# Fitting a nanobody to a DUF1059 protein

The target is a DUF1059 domain-containing protein from Bradyrhizobium, and the sequence used here may be just one domain of it.

Target sequence: MPSFKVRFIKTVCDDTGGEHRACQAAFKVDAASLSAAAQQAETHFCRQKSVSDWTTYADVLELRTLPA

The site combines an exposed beta strand with neighbouring helices and loops. Facing it is a nanobody (VHH) of 125 residues.

Starting design: EVQLLESGGGEVQPGGSLRLSCAASGFGSGILYSSWYRQAPGKQREWVSTITYDGTIYYAESVKGRFTISRDNAKNTLYLQMSSLRAEDTAVYYCAKLTVPYDPDEDVFQLIMYWGQGTLVTVKP

Predicted complex (target, then binder):
């Protein structure tokens, strides 16, 4: 079963007007596909943050395949 | 340019049916999954249903057995067939699609959700 690292990323501004990417959560998931990995990670994120819509709290999901 | 355009909303009596459509255009990269969300007045937006690239389908418990998601890839159109409608189904319904662009510099997929403008469904009391 392939493994993936999924990071939920929000772009935020600091007091100086600089932008940086803040990791809101990260998960390792074992899934047969990218779509399954994303769906599992979204489910975990929504449960962890007690929300029904992850896009309120993150702009991007970074998804990397992990070596076996 | 990416566009998602919902249609098919309207007023309906309890127990009635509606079919929502979402026409997609301008997507350059693949779509990992397509979803329907809804937002009732004064509430947070909530997930309704998803169909993945490979055709796997998921539903929220509140709509199972009443709503059917489907798509027509030749027309680039996503559908939501709603039946047995109830007052609590009143909401603006949004089409959403999760893209899967690859960033070769970082060796990462940077998945981004695109949204339509919404279509209003009103179930009369």
């Amino acid at each position: 079963m392939p493994s993936f690292k999924v990071r939920f990323i929000k772009t935020v501004c600091d007091d100086t007007g600089g932008e940086h990417r803040a990791c809101q959560a990260a998960f390792k998931v074992d899934a047969a596909s990218l779509s399954a990995a994303a769906q599992q990670a979204e489910t975990h994120f929504c449960r962890q943050k007690s929300v029904s819509d992850w896009t309120t709290y993150a702009d991007v999901l970074e998804l990397r395949t992990l070596p076996a | 340019e990416v566009q998602l355009l919902e249609s098919g909303g309207g007023e309906v009596q309890p127990g009635g049916s509606l079919r929502l459509s979402c026409a997609a255009s301008g997507f350059g990269s693949g779509i990992l999954y397509s979803s329907w969300y809804r937002q009732a007045p004064g509430k947070q937006r909530e997930w309704v249903s998803t169909i993945t690239y490979d055709g796997t389908i998921y539903y929220a418990e509140s709509v199972k057995g009443r709503f059917t998601i489907s798509r027509d890839n030749a027309k680039n159109t996503l559908y939501l067939q709603m039946s047995s409608l109830r007052a609590e189904d009143t909401a603006v319904y949004y089409c959403a699609k999760l893209t899967v662009p690859y960033d070769p510099d970082e060796d990462v997929f940077q998945l981004i959700m695109y949204w339509g403008q919404g279509t209003l469904v009103t179930v009369k009391p």

None of these binders has been made or tested, so every structure and binding effect is computed rather than measured. Numbering runs sequentially along each chain, without an antibody scheme.

In the starting model, the binder's third variable loop, CDR3, lies along the target strand, where binder F109 and L111 form backbone hydrogen bonds with target L63 and L61. Each variant is built from the best design so far, the incumbent, and compared with it. All edits are on the binder.

## 1. I57L/V100L/M113I

Does I57L/V100L/M113I damage binding to the target?

Prediction: It does, and modelled binding suffers badly.

In the incumbent's CDR3, M113 rests against target W54 and T55, while V100 grazes target L34. I57, in CDR2, has no lasting contact. The variant cannot be placed reliably, so the damage cannot be traced to one edit. The starting design stays.

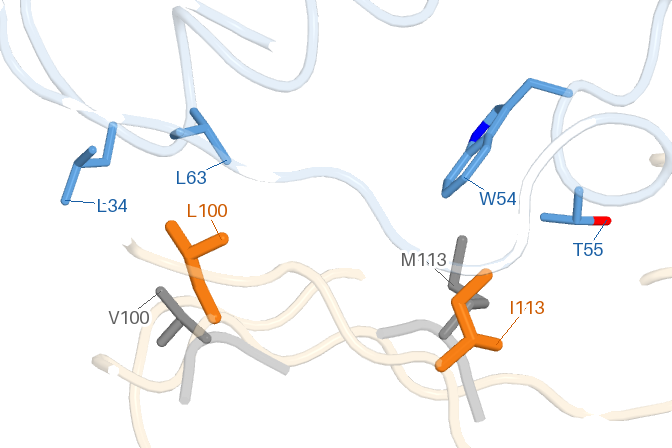
M113I and V100L near target L34, W54 and T55, with old side chains in gray, new ones in orange and target residues in blue. In every panel, a dashed line is a polar contact in that particular model; a bond that most other predictions lack is treated as absent in the text.

## 2. F109L

Would you expect F109L to help this binder engage the target?

Prediction: No, engagement seems unaffected.

Like phenylalanine, leucine leans on target L34 and keeps the backbone hydrogen bond to target L63. An aromatic ring therefore looks dispensable here. With nothing gained, the incumbent keeps F109.

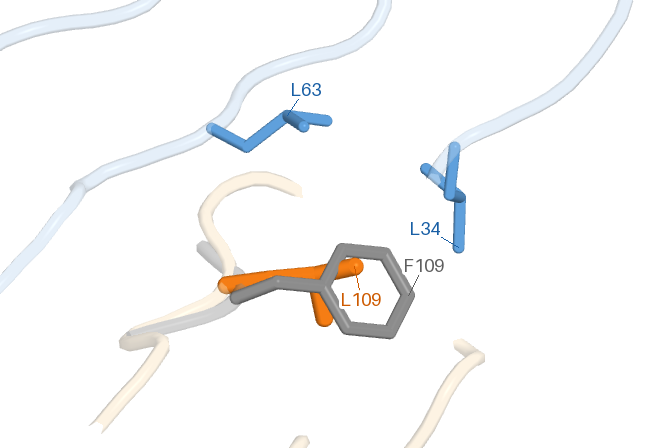
F109L beside target L34 and L63.

## 3. L98I/D107I/L111F

True or false: L98I/D107I/L111F strengthens binding?

Prediction: False; binding is expected to get much weaker.

All three positions are in CDR3. L98 contacts target W54, D107 brushes target R64, and L111 nestles against target L61 and L63. The edits change branching, remove a charge and add a ring all at once, and no dependable pose shows which matters. All are discarded.

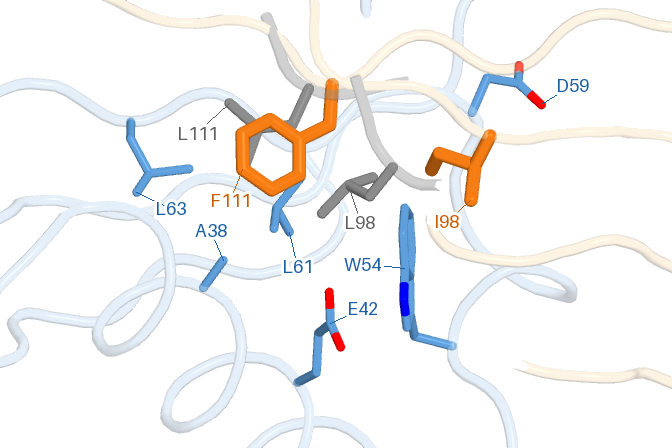
L111F and L98I with target A38, W54, L61 and L63.

## 4. L98Y/Q110N/I112H

What's the verdict on L98Y/Q110N/I112H?

Prediction: Unfavourable, with far weaker computed binding.

This variant enlarges the residue beside target W54, shortens the one lying on target V60, and puts a polar ring where I112 skims target D59 and V60. Its placement is too uncertain to reveal new contacts, and the incumbent stands.

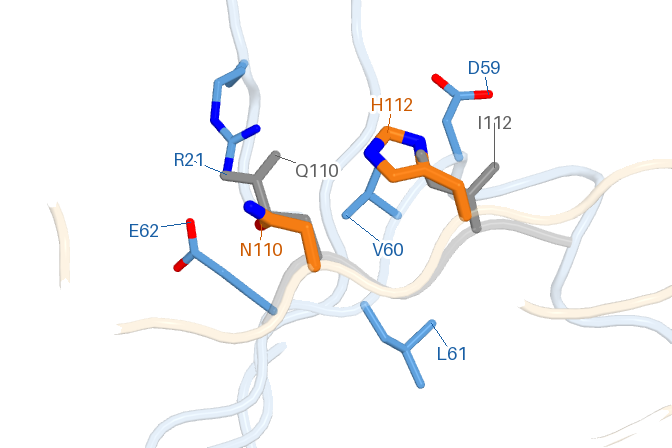
Q110N and I112H near target D59, V60 and E62.

## 5. G28T/L111R/M113I

Is G28T/L111R/M113I harmful to binding?

Prediction: It is; predicted binding falls sharply.

G28, in CDR1, has no steady partner, but L111 sits against two target leucines and M113 against target W54 and T55. Burying a charged arginine beside those leucines could be costly, though three edits and no trustworthy pose leave that a guess. Nothing carries forward.

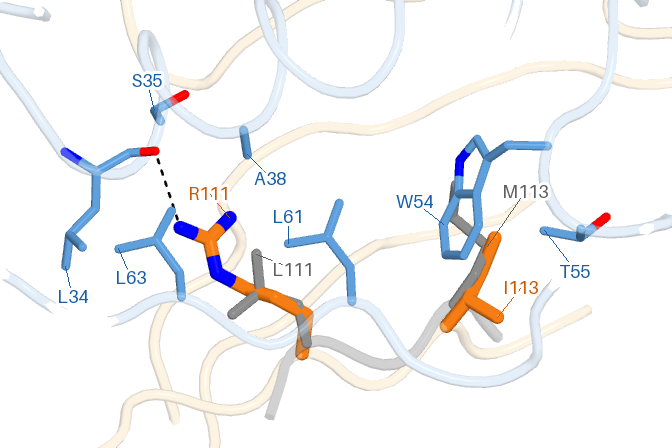
L111R and M113I with target W54, T55, L61 and L63.

## 6. Y58H/F109R/Q110D

Should Y58H/F109R/Q110D help the binder engage?

Prediction: No, it should hinder engagement severely.

Y58, in CDR2, touches target Q39, while F109 and Q110 cover target L34 and V60. The variant puts charges against both hydrophobic residues, and D110 might also repel nearby target E62. No reliable complex emerges to check these ideas, and the incumbent remains.

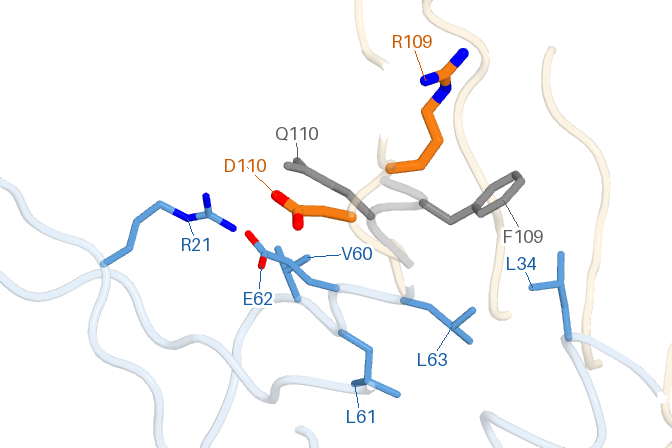
F109R and Q110D laid onto the incumbent's pose, near target L34, V60 and E62.

## 7. F109Y/Q110R/L111Y

True or false: F109Y/Q110R/L111Y tightens binding?

Prediction: True, modelled binding improves.

Y109 preserves the contact with target L34 and the backbone bond to target L63. R110 still lies on target V60 but now reaches target E62 to form a salt bridge, despite the like charge of target R21 nearby. Y111 retains leucine's contacts and extends to target A38.

Elsewhere, binder I112 settles onto target V60 and binder Q44 bonds to the backbone of target S52. CDR1 loses its packing on target L34 and S35 and its hydrogen bond to target E42. The salt bridge and fuller packing plausibly outweigh those losses, although no edit is isolated. This variant becomes the incumbent.

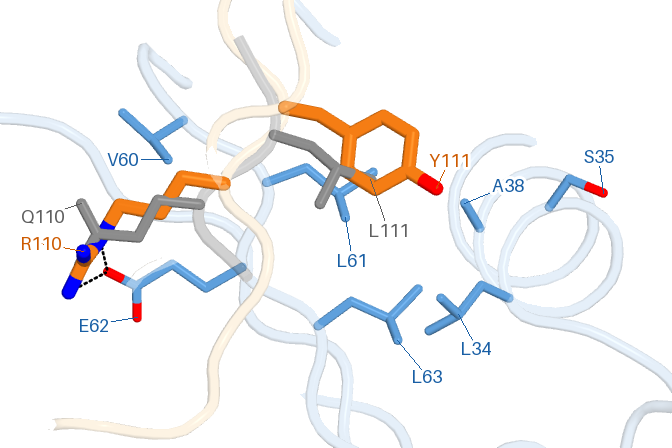
L111Y and Q110R with target A38, V60, L61 and E62.

## 8. M113I

How does M113I fare on its own?

Prediction: Unfavourably, with much weaker binding expected.

Methionine lies against target T55, whereas isoleucine only grazes target T55 and D59. In this version of the loop, the shorter, branched side chain apparently fails to seat itself. The incumbent keeps M113.

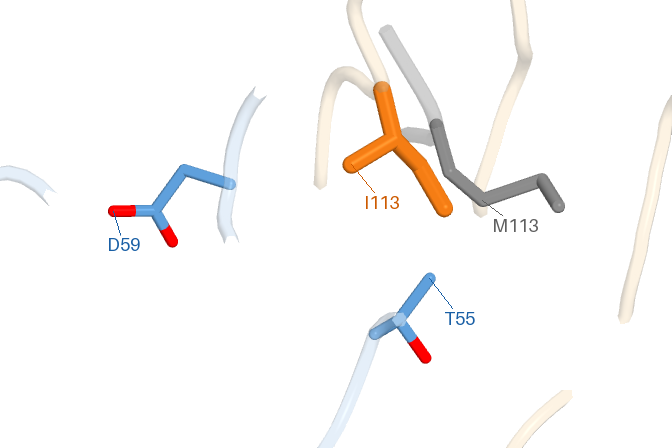
M113I beside target T55 and D59.

## 9. V100L/P101S/M113I

Does V100L/P101S/M113I damage binding?

Prediction: It doesn't; computed binding improves.

L100 reaches target L34, where valine has no steady contact. I113 now packs against target T55 and D59 and adds a backbone hydrogen bond with the latter, extending the strand pairing. Binder R45, in the framework, trades its links to target S52 and D53 for a bond to the backbone of target T55, and binder Q44 also releases target S52.

Position 101 has no lasting contact before or after, but removing proline may free the loop to accommodate I113. Since M113I alone fares badly, context evidently matters. All three edits enter the incumbent.

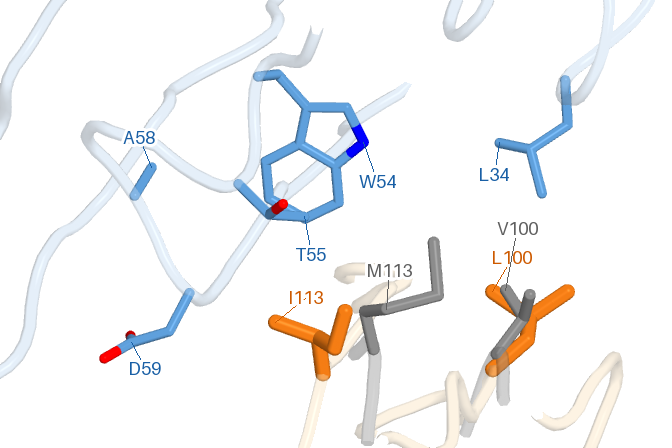
M113I and V100L with target L34, T55 and D59.

## 10. V108L/Y109G/I113W

Would you expect V108L/Y109G/I113W to aid engagement?

Prediction: No, it should be a major hindrance.

V108 lies across target E62, L63 and R64, and leucine changes its shape. Glycine removes the side chain covering target L34, while tryptophan may crowd target T55 and D59. Without a credible pose these remain possibilities, and the variant is dropped.

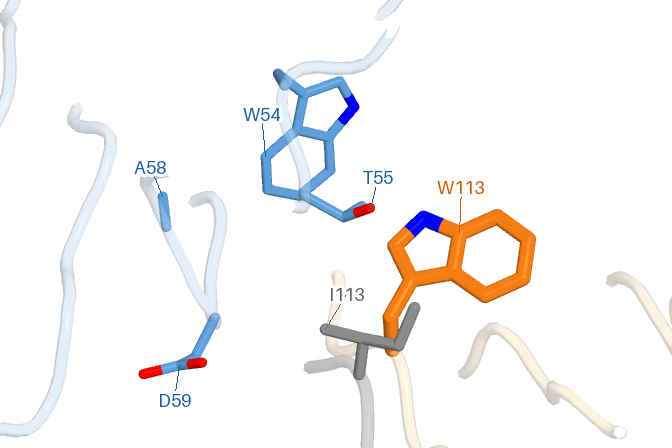
I113W near target W54, T55 and D59.

## 11. D107R/R110N/Y111F

True or false: D107R/R110N/Y111F strengthens binding?

Prediction: False; predicted binding weakens greatly.

Asparagine cannot replace the salt bridge to target E62, R107 brings positive charge to a position near target R64, and F111 lacks tyrosine's hydroxyl. Any of these could contribute, as the variant's position on the target is unresolved. The incumbent holds.

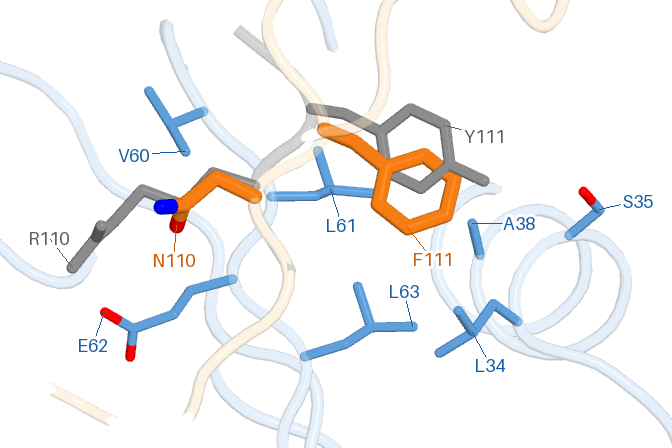
Y111F and R110N with target A38, V60 and E62.

## 12. Y109W/R110P/Y111W

What's the verdict on Y109W/R110P/Y111W?

Prediction: Unfavourable, with a large loss of modelled binding.

Proline removes the charge that pairs with target E62, and it suits beta strands poorly. Here it falls between the residues bonded to target L63 and L61, both now bulkier. Disrupted pairing is plausible, but no convincing pose confirms it. The edits are set aside.

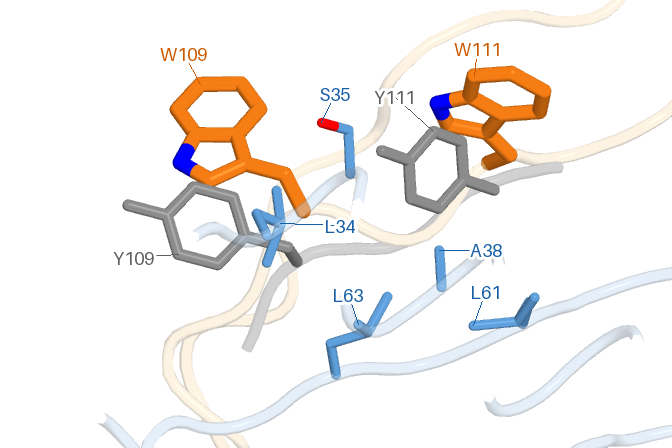
Y111W and Y109W overlaid on the incumbent's pose, near target L34, A38, L61 and L63.

## 13. L98I/L100V/R110S

Does L98I/L100V/R110S hurt binding?

Prediction: It does; binding is expected to suffer heavily.

Position 98 only brushes target W54 either way. V100, however, loses hold of target L34, and S110 gives up the salt bridge, merely skimming the target strand. Binder V108 also slips off target L63. The shorter side chains probably lack the necessary reach, and the incumbent is retained.

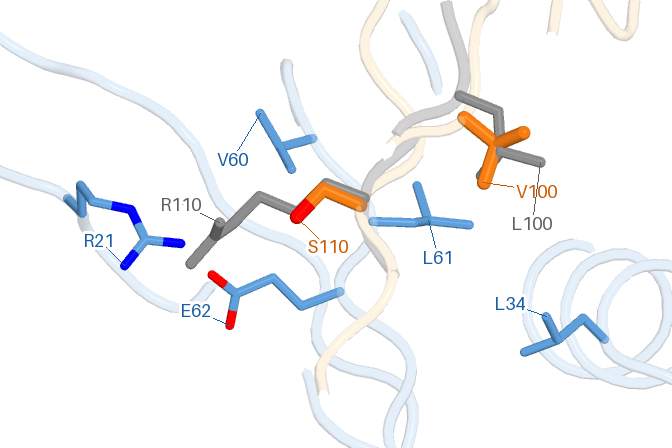
R110S and L100V with target L34, V60 and E62.

## 14. L98W/D107Y/I112Y

Should L98W/D107Y/I112Y help the binder engage?

Prediction: No, engagement should be far poorer.

W98 gains packing on target W54 and T55, Y107 stays peripheral, and Y112 still meets target V60. But the pose shifts. Although binder Y33 regains its bond to target E42, binder R45 and I113 lose their holds on target T55, and the backbone bond to target D59 breaks. Added bulk may be displacing more useful contacts. The incumbent stays.

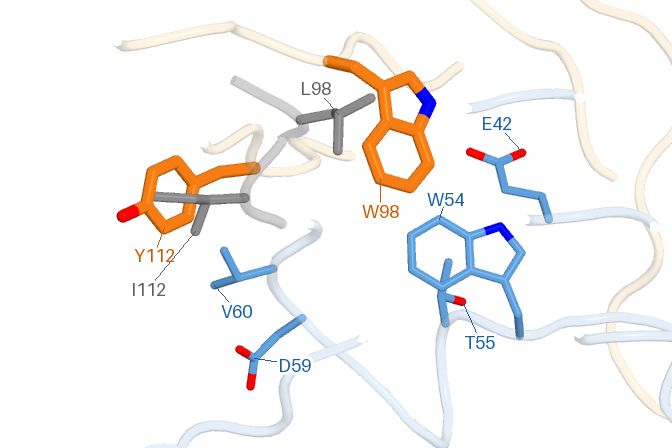
L98W and I112Y near target W54, T55, D59 and V60.

## 15. G28T/T56S/Y111L

True or false: G28T/T56S/Y111L improves binding?

Prediction: False; computed binding gets weaker.

Positions 28 and 56, in CDR1 and CDR2, make no steady contact in either form. L111 keeps its interactions with target L61 and L63 but no longer reaches target A38, a likely source of the decline. Binder L32, Y33 and R45 recover some starting contacts, while R45 loses its bond to target T55. None of the edits is kept.

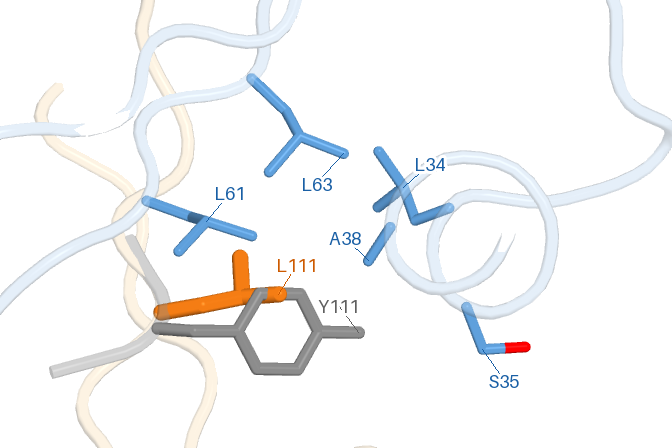
Y111L with target A38, L61 and L63.

## 16. I112T

What's the verdict on I112T?

Prediction: Favourable, as modelled binding improves.

Both side chains rest on target V60, so the contacts do not explain the gain. Threonine keeps the branching that suits a strand while being smaller and more polar, which may help if the position is partly exposed. T112 joins the incumbent.

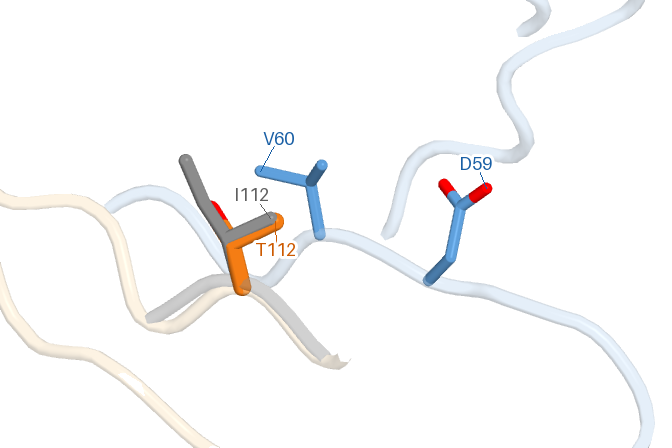
I112T beside target D59 and V60.

## 17. D107Y/R110K/T112Y

Is D107Y/R110K/T112Y damaging to binding?

Prediction: It is; predicted binding drops steeply.

Lysine retains the charge facing target E62 but lacks arginine's broad hydrogen-bonding tip. The tyrosines add bulk near target R64 and V60, and both also appear in variant 14, so lysine cannot be singled out. No reliable pose results, and the incumbent stands.

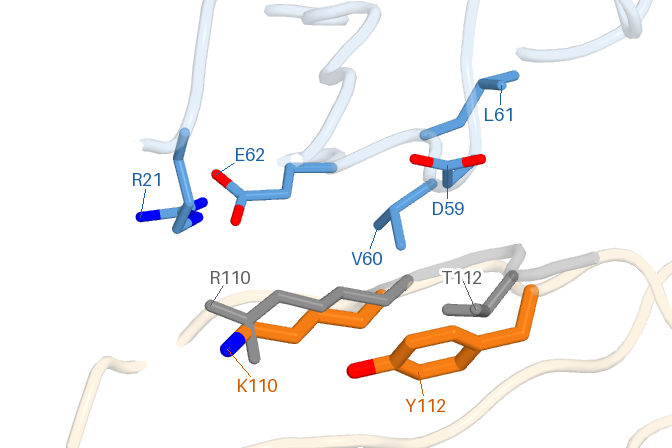
R110K and T112Y near target R21, V60 and E62.

## 18. Y109T/R110Y/Y111T

Would you expect Y109T/R110Y/Y111T to help engagement?

Prediction: No, it should hinder engagement greatly.

The backbone bonds to target L61 and L63 survive, T111 adds another hydrogen bond to target L61, and CDR1 regains some contacts. Yet binder positions 100 and 109 leave target L34, T111 loses packing on target A38 and L63, and Y110 covers target E62 without a salt bridge. Backbone pairing alone seems insufficient. The incumbent is unchanged.

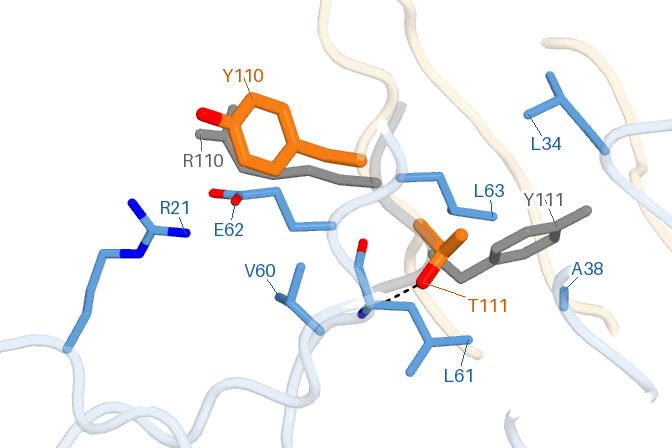
Y111T and R110Y with target A38, L61, E62 and L63.

## 19. G28T/Y111F/T112I

True or false: G28T/Y111F/T112I strengthens binding?

Prediction: False; modelled binding is much weaker.

T28 makes no steady contact, F111 keeps tyrosine's partners, and I112 still touches target V60. A like-charge approach between binder E106 and target E62 even disappears, so the contacts offer no explanation. Undoing I112T probably contributes, and the missing hydroxyl at 111 might too. The incumbent stays.

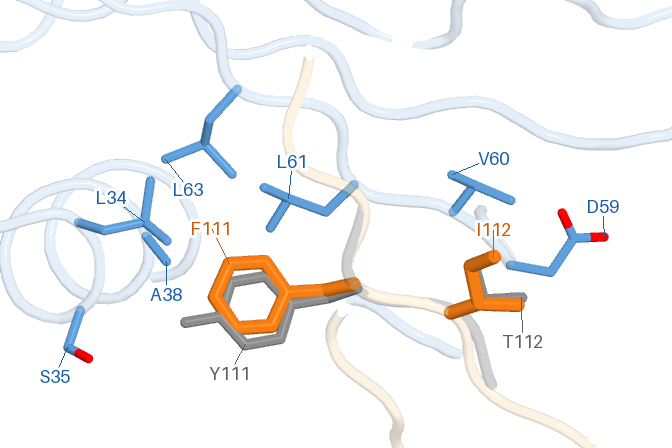
Y111F and T112I near target A38, V60, L61 and L63.

## What this target wants from a binder

The best design is variant 16, which carries V100L/P101S/F109Y/Q110R/L111Y/I112T/M113I and is predicted to bind far better than the start.

Final design: EVQLLESGGGEVQPGGSLRLSCAASGFGSGILYSSWYRQAPGKQREWVSTITYDGTIYYAESVKGRFTISRDNAKNTLYLQMSSLRAEDTAVYYCAKLTLSYDPDEDVYRYTIYWGQGTLVTVKP

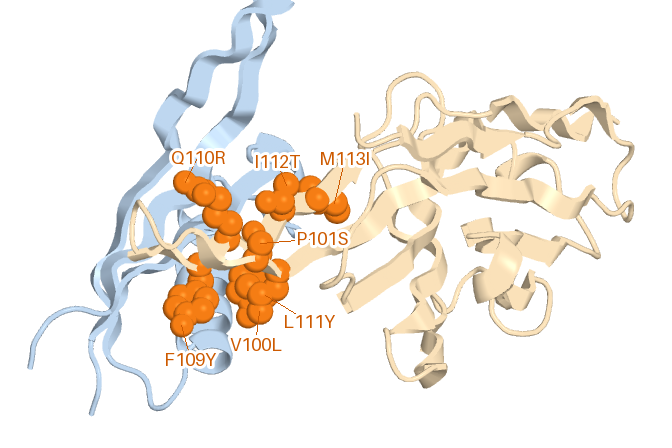
The whole final complex, with the target in pale blue, the binder in pale orange and side chains that differ from the start as orange spheres.

The predictions favour a CDR3 that pairs with the target's strand. In the confidently modelled final interface, binder positions 109, 111 and 113 form backbone hydrogen bonds with target L63, L61 and D59. At the flanks, binder E106 and V108 hold target R64, and binder R45 bonds to target T55.

The favoured side chains are leucine at 100 and a sizeable hydrophobic or aromatic residue at 109 to cover target L34, arginine at 110 to bridge to target E62, and tyrosine at 111 to reach target A38. Threonine is preferred at 112, over target V60. Isoleucine at 113 is favoured only in company, with L100 and S101 on the remodelled strand.

The predictions argue against glycine or proline in the paired stretch, charges at 109 or 111, short side chains at 110 or 111, and large rings at 98, 112 or 113. Those warnings come from combined edits, so they are best read as guidance for the loop as a whole.